Mutating a minibinder against Ideonella MreB

The target is the rod shape-determining protein MreB from Ideonella, possibly just one domain of it: MFAWLRSLISAAAVVELHSSRIRVRDVSNRKDFDFEPLLSIDANQRVVSVGHPIPASAVKTYSPFASPAAFADDPRIAQLILTFAYSKLGSSAWLKPAPRVVLTVVADHANGAGHLSDDVLVKLSASAGARATVIHRGRTISDAEALRLLDAA

The starting design is this 71-residue minibinder: MTAEEVIEKFKKLLKERSPNIEIKVRPVKYDGRNAYLFDLYDPDEGEYMLVRGVEYPGLIFKYDPKKSYKN

Predicted structure:
């Protein structure tokens, strides 16, 4: 009986941190979504967008994965961007899973997401809603390899 | 959509799939966020499942395999 529910609230994903994009690959549902990891706030410090388009009400935009200085400006912004990324997972608009994530650092360079340590990335991912995170640094990996990494963890 | 709206949609989905299901919802805190524990018991199957929904706009759901069982 509950096997159908377990299936609906279980998701495996590969989330790739590129130099100017985050790509979200939902392995369980065979779909993807990508966006520029920008977060914009209005004058009342409310989030008005992640990625594009940036609405006219935006007064400040953050790019926390662009550099160490950008991350350090407000580390909570990186968490919010990953929360947005993870919100795209699952087959339902409202029944959202706590995913198992292979978090891939494709732009493994000090001036990009590569400056973030594995420990920082795991903590960000968990705070964004992941129930398990494996960090992978290097080229993107296949869905099958991602599942192997998640199953071995 | 609000946590309250998600809870009601979830209860409705559960009742549609398992009309005799017993559902208890307990508000808790999880890592500084509002969360809800769903004690789900299907008497027709003798199956219990513990599900946690954590508030991130709406809810993000996880089941607890260590506290879920089937007789």
């Amino acid at each position: 009986m509950f096997a159908w529910l377990r299936s609906l609230i279980s998701a495996a994903a590969v989330v790739e941190l590129h130099s100017s994009r985050i790509r979200v690959r939902d392995v369980s549902n065979r779909k993807d979504f990508d966006f520029e990891p920008l977060l914009s706030i209005d004058a009342n410090q409310r989030v008005v967008s992640v990625g594009h388009p940036i609405p006219a009400s935006a007064v400040k935009t953050y790019s926390p994965f662009a550099s160490p200085a950008a991350f350090a400006d407000d580390p909570r912004i990186a968490q919010l961007i990953l929360t947005f990324a993870y919100s795209k997972l699952g087959s339902s608009a409202w029944l959202k899973p706590a995913p198992r994530v292979v978090l891939t650092v494709v732009a493994d360079h000090a001036n990009g997401a590569g400056h973030l340590s594995d420990d920082v990335l795991v903590k960000l991912s968990a705070s964004a809603g992941a129930r398990a995170t494996v960090i992978h640094r290097g080229r993107t990996i296949s869905d099958a390899e991602a599942l192997r990494l998640l199953d071995a963890a | 959509m609000t946590a309250e709206e998600v809870i009601e949609k979830f209860k409705k989905l559960l009742k549609e799939r398992s009309p005799n299901i017993e559902i208890k919802v307990r508000p808790v805190k999880y890592d500084g966020r509002n969360a809800y524990l769903f004690d789900l018991y299907d008497p027709d199957e003798g199956e219990y499942m513990l599900v946690r929904g954590v508030e991130y706009p709406g809810l993000i759901f996880k089941y607890d395999p260590k506290k879920s069982y089937k007789n």

The site is largely hydrophobic. The binder's first helix covers target W4, L5, W94 and L95, while its second and third strands surround target M1 and F2. Its fourth strand makes backbone hydrogen bonds with target K96 and A98, and binder Y56 reaches target T83 and S127 to G129.

All structures and binding outcomes here are computed predictions, not measurements. Each trial mutates the parent sequence, meaning the best design so far, and only improvements are carried forward.

1. For this binder, Y48N is predicted to be binding-neutral. Tyrosine and asparagine both merely graze target F2 from the third strand, which suggests that the ring contributes little to the interface.

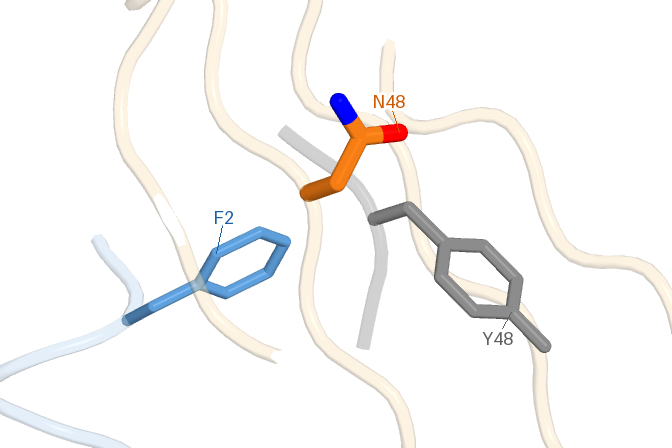
Y48N beside target F2, with the old side chain gray, the new one orange and the target's residues blue. Each close-up shows one of several predicted models, with close polar atoms joined by dashes; some don't hold up in repeat predictions, and the text doesn't count them.

2. The M49D/F61M variant's predicted affinity decreases. On the third strand, M49 lies against target F2, L5 and R6, whereas aspartate touches M1 and F2. On the fourth, methionine at 61 keeps target I9 but loses L95 and the backbone bonds to K96 and A98. Either the charge in a greasy patch or the lost strand pairing could be responsible.

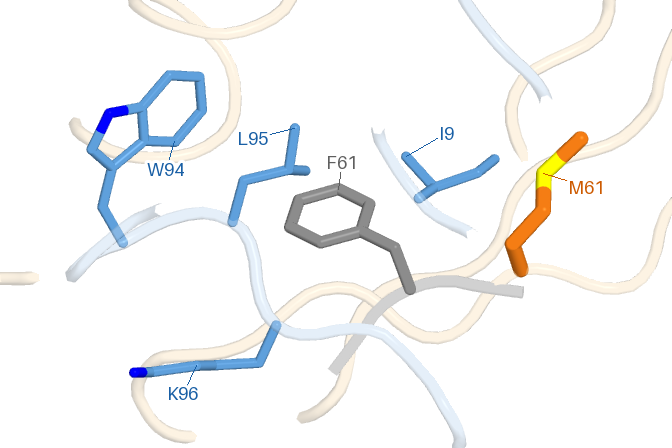
F61M with target I9, W94, L95 and K96.

3. The calculations indicate that K9W/Y63N strongly disfavors complex formation. In the parent sequence, K9 on the first helix rests on target W94, and Y63 on the fourth strand contacts target R6 and I9. The variant cannot be placed reliably on the target, so there are no new contacts to interpret, and neither mutation can be singled out.

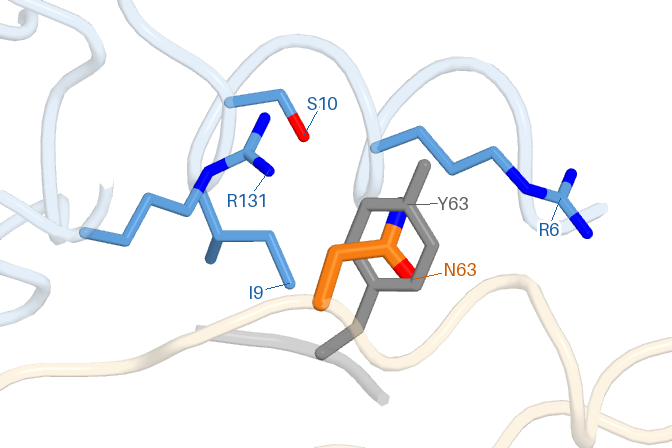
Y63N with target R6, I9, S10 and R131.

4. K9Y gives a loss in predicted affinity. The tyrosine contacts target L95 in place of W94, and binder F10 and L13 also lose W94. Despite some new contacts elsewhere, an aromatic ring here seems to disturb how the helix sits on that tryptophan.

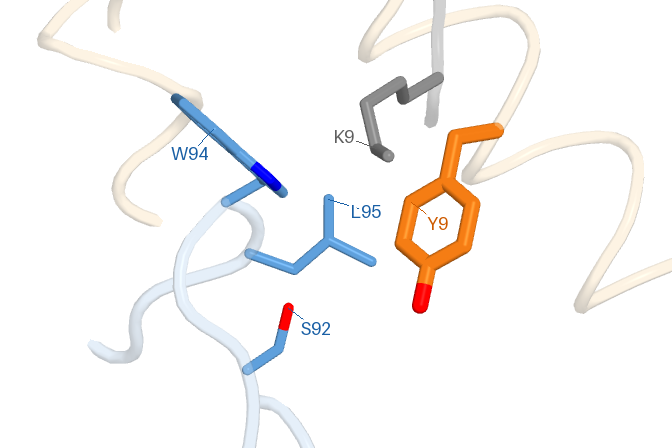
K9Y with target S92, W94 and L95.

5. The binder bearing L59Y is expected to stick about as well as the parent sequence. L59, on the fourth strand, only brushes target W94 and K96, and tyrosine finds no lasting partner. Binder Y63 gains backbone pairing with target K96 while binder M1 and V6 leave target W94, so the changes may cancel.

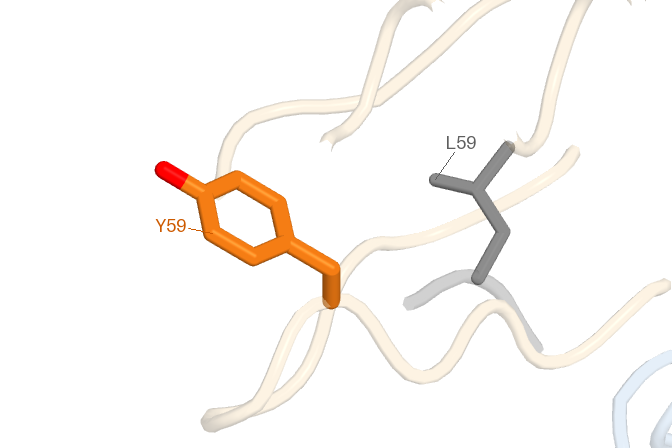
L59Y, with the old binder laid onto the new pose and no target residue close enough to draw.

6. L59V is predicted to help binding and enters the parent sequence. The smaller valine has no steady contact with the target, and the only addition is binder K62 against target A98. Valine's preference for strands may help, but the contacts do not really explain the gain.

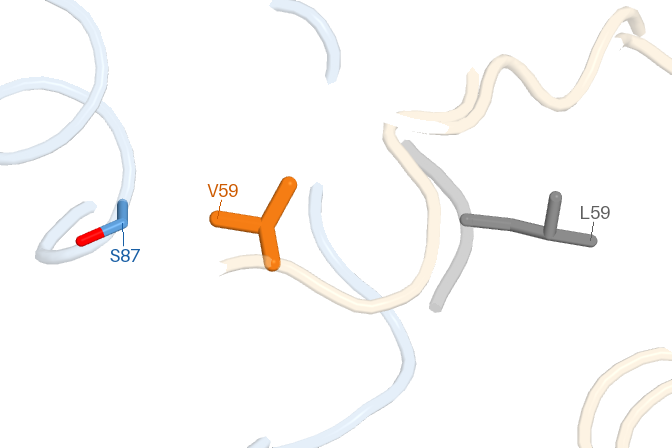
L59V near target S87, with the old binder laid onto the new pose.

7. The K62E/D64E variant's computed affinity is maintained. Both positions are on the fourth strand. E62 keeps the lysine's contact with target A98 and adds a salt bridge to target R131, while position 64 stays unengaged. The charge pairing looks sensible, yet this combination earns no clear benefit.

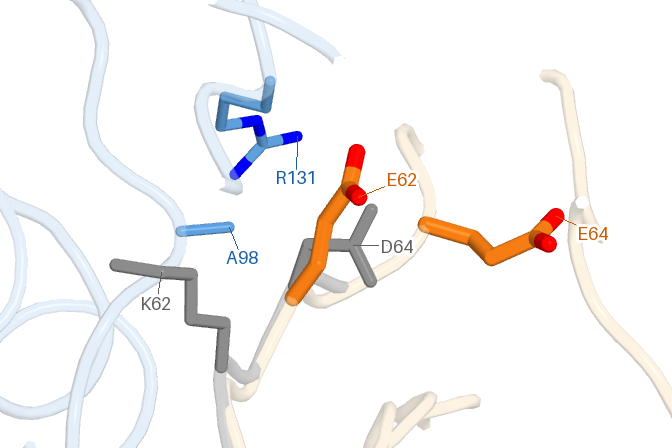
K62E/D64E with target A98 and R131, the old binder overlaid on the new pose.

8. The calculations indicate that K62D favors complex formation, so it is kept. Aspartate also retains target A98 and forms a salt bridge with target R131, which binder Y63 now lies against. In this pose an acid plausibly suits the arginine better than lysine does. The bridge cannot be the whole story, since E62 makes it too: the shorter side chain may fit better, or D64E may offset a gain in trial 7.

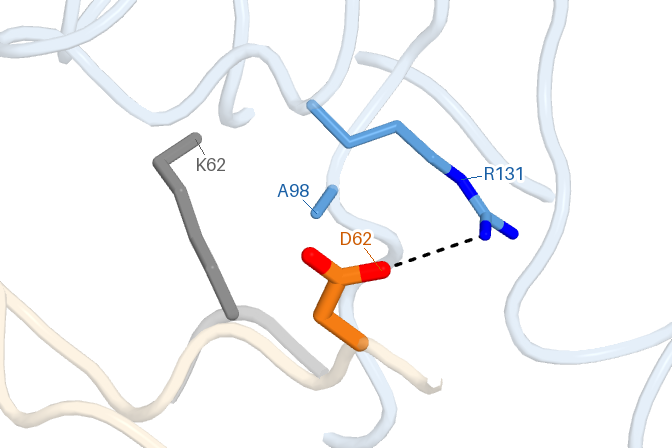
K62D with target A98 and R131, the old binder overlaid on the new pose.

9. E47D/P65I brings a predicted affinity gain, and both mutations are carried forward. On the third strand, D47 stays against target M1 and F2 but gives up the glutamate's salt bridge to target R6, which pairs with binder D64 instead. Binder D31 and Y56 add hydrogen bonds to target S127 and G129, respectively. Loop position 65 has no stable target contact before or after, and the credit cannot be divided between the mutations.

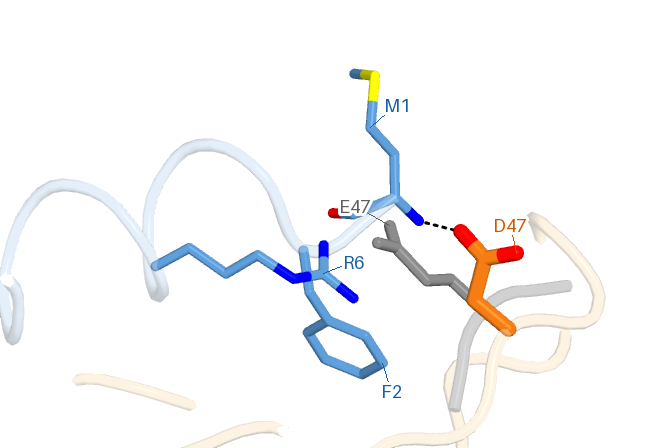
E47D with target M1, F2 and R6.

10. The binder bearing Y56N/D62F is predicted to stick better and becomes the parent sequence. N56, on the third strand, trades the tyrosine's broad packing for hydrogen bonds to target T83 and the A128 backbone, keeping the one to S127. F62 abandons the salt bridge to target R131, lies against I9 and L95, and pairs with the K96 and A98 backbone.

Those are F61's contacts in the starting design, and binder F61 now sits among target T83, Y86, S87, P97, A98 and G129. The strand appears to have slipped by one residue, letting both rings pack, although neither mutation is tested alone.

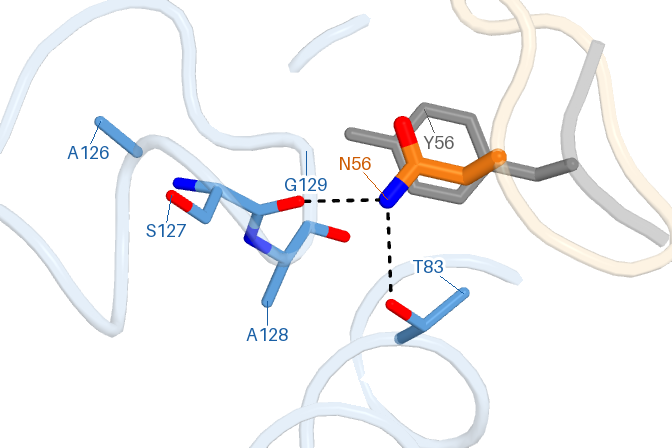
Y56N with target T83, A126, S127, A128 and G129.

11. D64Q is binding-neutral in the model. By now D64 forms salt bridges with target R6 and R131. Glutamine loses these, but hydrogen bonds to R6 and preserves the backbone bond to R131, so a neutral polar side chain appears sufficient.

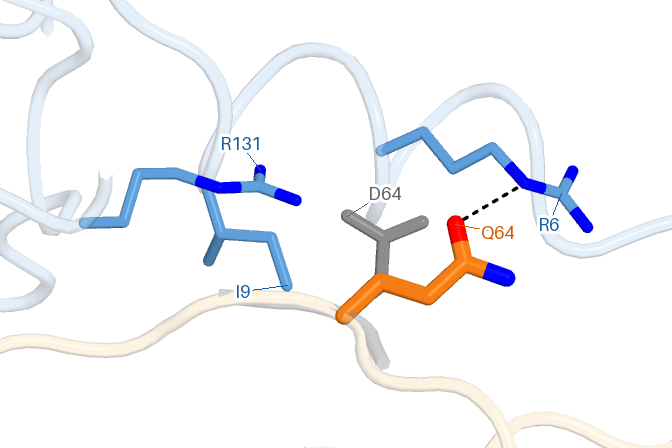
D64Q with target R6, I9 and R131.

12. The V6F variant's predicted affinity drops. Both side chains contact target W94 from the first helix, while across the interface binder N56 loses its hydrogen bonds to the target. The larger ring may nudge the binder out of position, though those lost bonds need not be the cause of the drop.

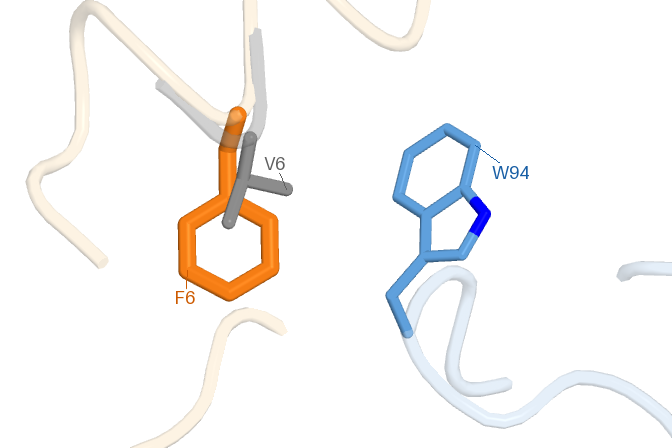
V6F with target W94.

13. The calculations indicate that Y48K is neutral toward complex formation. Tyrosine skims target F2 and R6, and lysine skims only F2. Together with Y48N, this points to a tolerant position at the edge of the site.

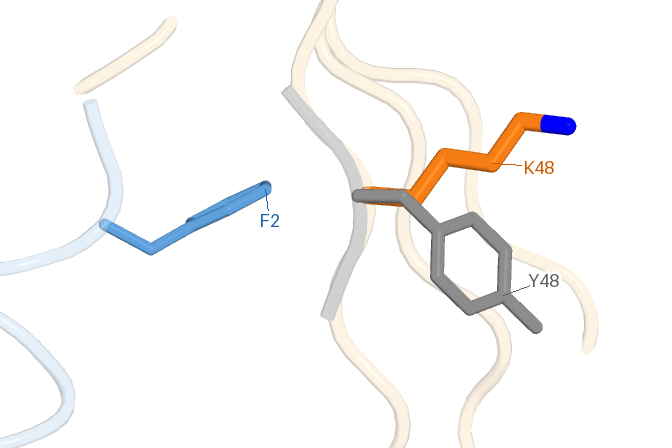
Y48K with target F2.

14. F61L/F62M produces a large loss in predicted affinity. M62 keeps the phenylalanine's partners and backbone bonds. L61 stays near target P97, A98 and G129 and picks up K96, but no longer reaches T83, Y86 or S87. Binder N56 also loses hydrogen bonds, and binder P57 leaves target L80. An underfilled pocket at 61 is the likelier explanation, but the paired mutation cannot prove it.

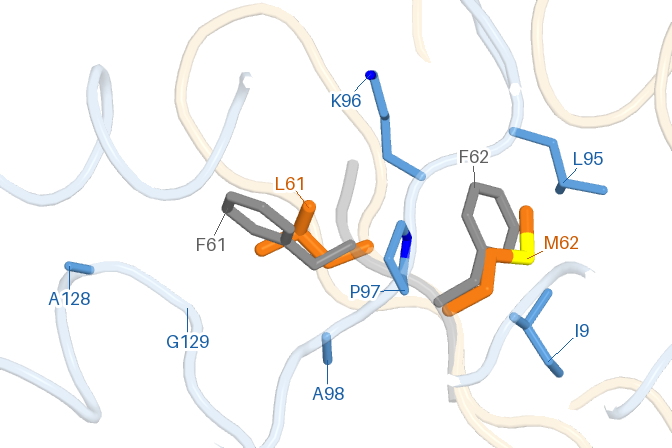
F61L/F62M with target I9, L95 to A98, A128 and G129.

15. The binder bearing R33H/Y41L is expected to hold on about as well as the parent sequence. On the second strand, H33 keeps the arginine's bond to the target S127 backbone but drops the one to A126, and position 41 hardly touches target F2 either way. Binder N56 loses the same hydrogen bonds as in trial 12 without a clear penalty, suggesting that they are dispensable.

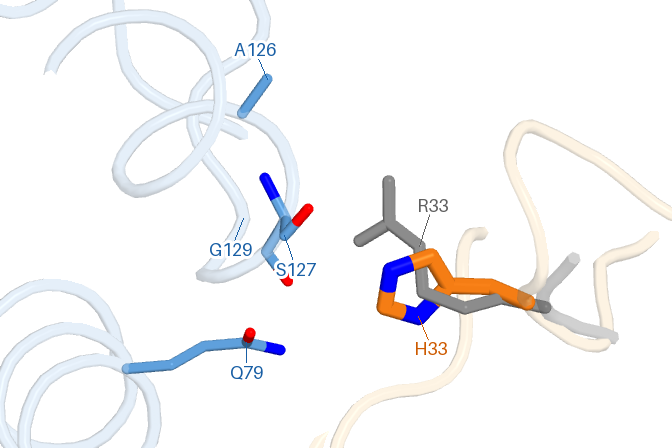
R33H with target Q79, A126, S127 and G129.

16. K9R/D47E is predicted to leave binding about the same. Arginine rests on target W94 as lysine does, probably because both offer a long, flexible chain. E47 keeps its packing against target F2 but loses the hydrogen bond to that residue's backbone and the contact with target M1. With this pair tolerated, aspartate does not look essential at 47.

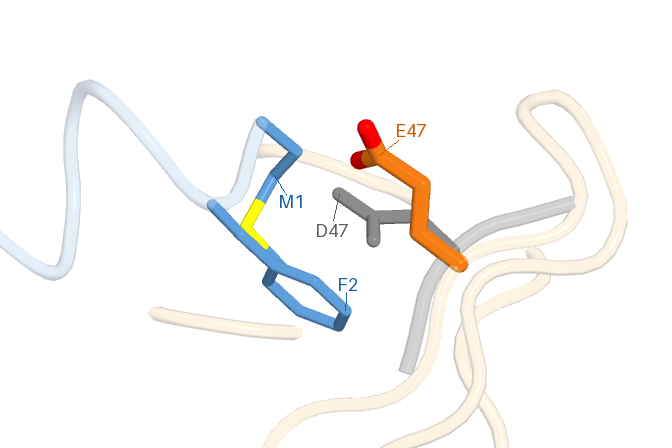
D47E with target M1 and F2.

The best design comes from trial 10. It carries E47D/Y56N/L59V/K62F/P65I and is predicted to bind far better than the start, with a confidently modelled interface.

Its sequence is: MTAEEVIEKFKKLLKERSPNIEIKVRPVKYDGRNAYLFDLYDPDEGDYMLVRGVENPGVIFFYDIKKSYKN

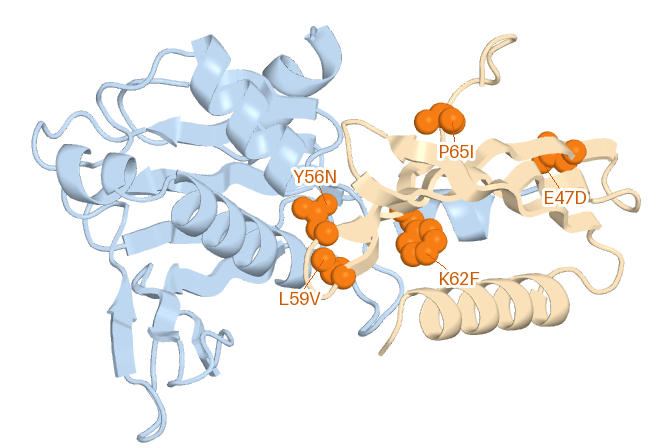
The final complex, with the target pale blue, the binder pale orange and the side chains that differ from the start as orange spheres.

For this target, the predictions favor a strand that pairs with the target's K96 and A98 backbone and presents two adjacent aromatic rings. Binder F61 fills the pocket by target Y86 and P97, and binder F62 covers target I9 and L95. Hydrophobic binder residues complete the core, with V6, F10 and L13 around target W94 and M49 against target F2 and L5. Binder position 9 suits a long, flexible lysine or arginine, and valine is the best residue tried at 59.

The rim takes polar side chains and is more forgiving: an acid at binder 47 by the target's N-terminus, aspartate or glutamine at 64 facing target R6 and R131, and hydrogen bond donors at 33 and 56 near target S127. The predictions argue against aromatic rings at binder 6 and 9. On the evidence of paired mutations only, they also discourage shrinking the rings at 61 to 63 or putting a charge at 49.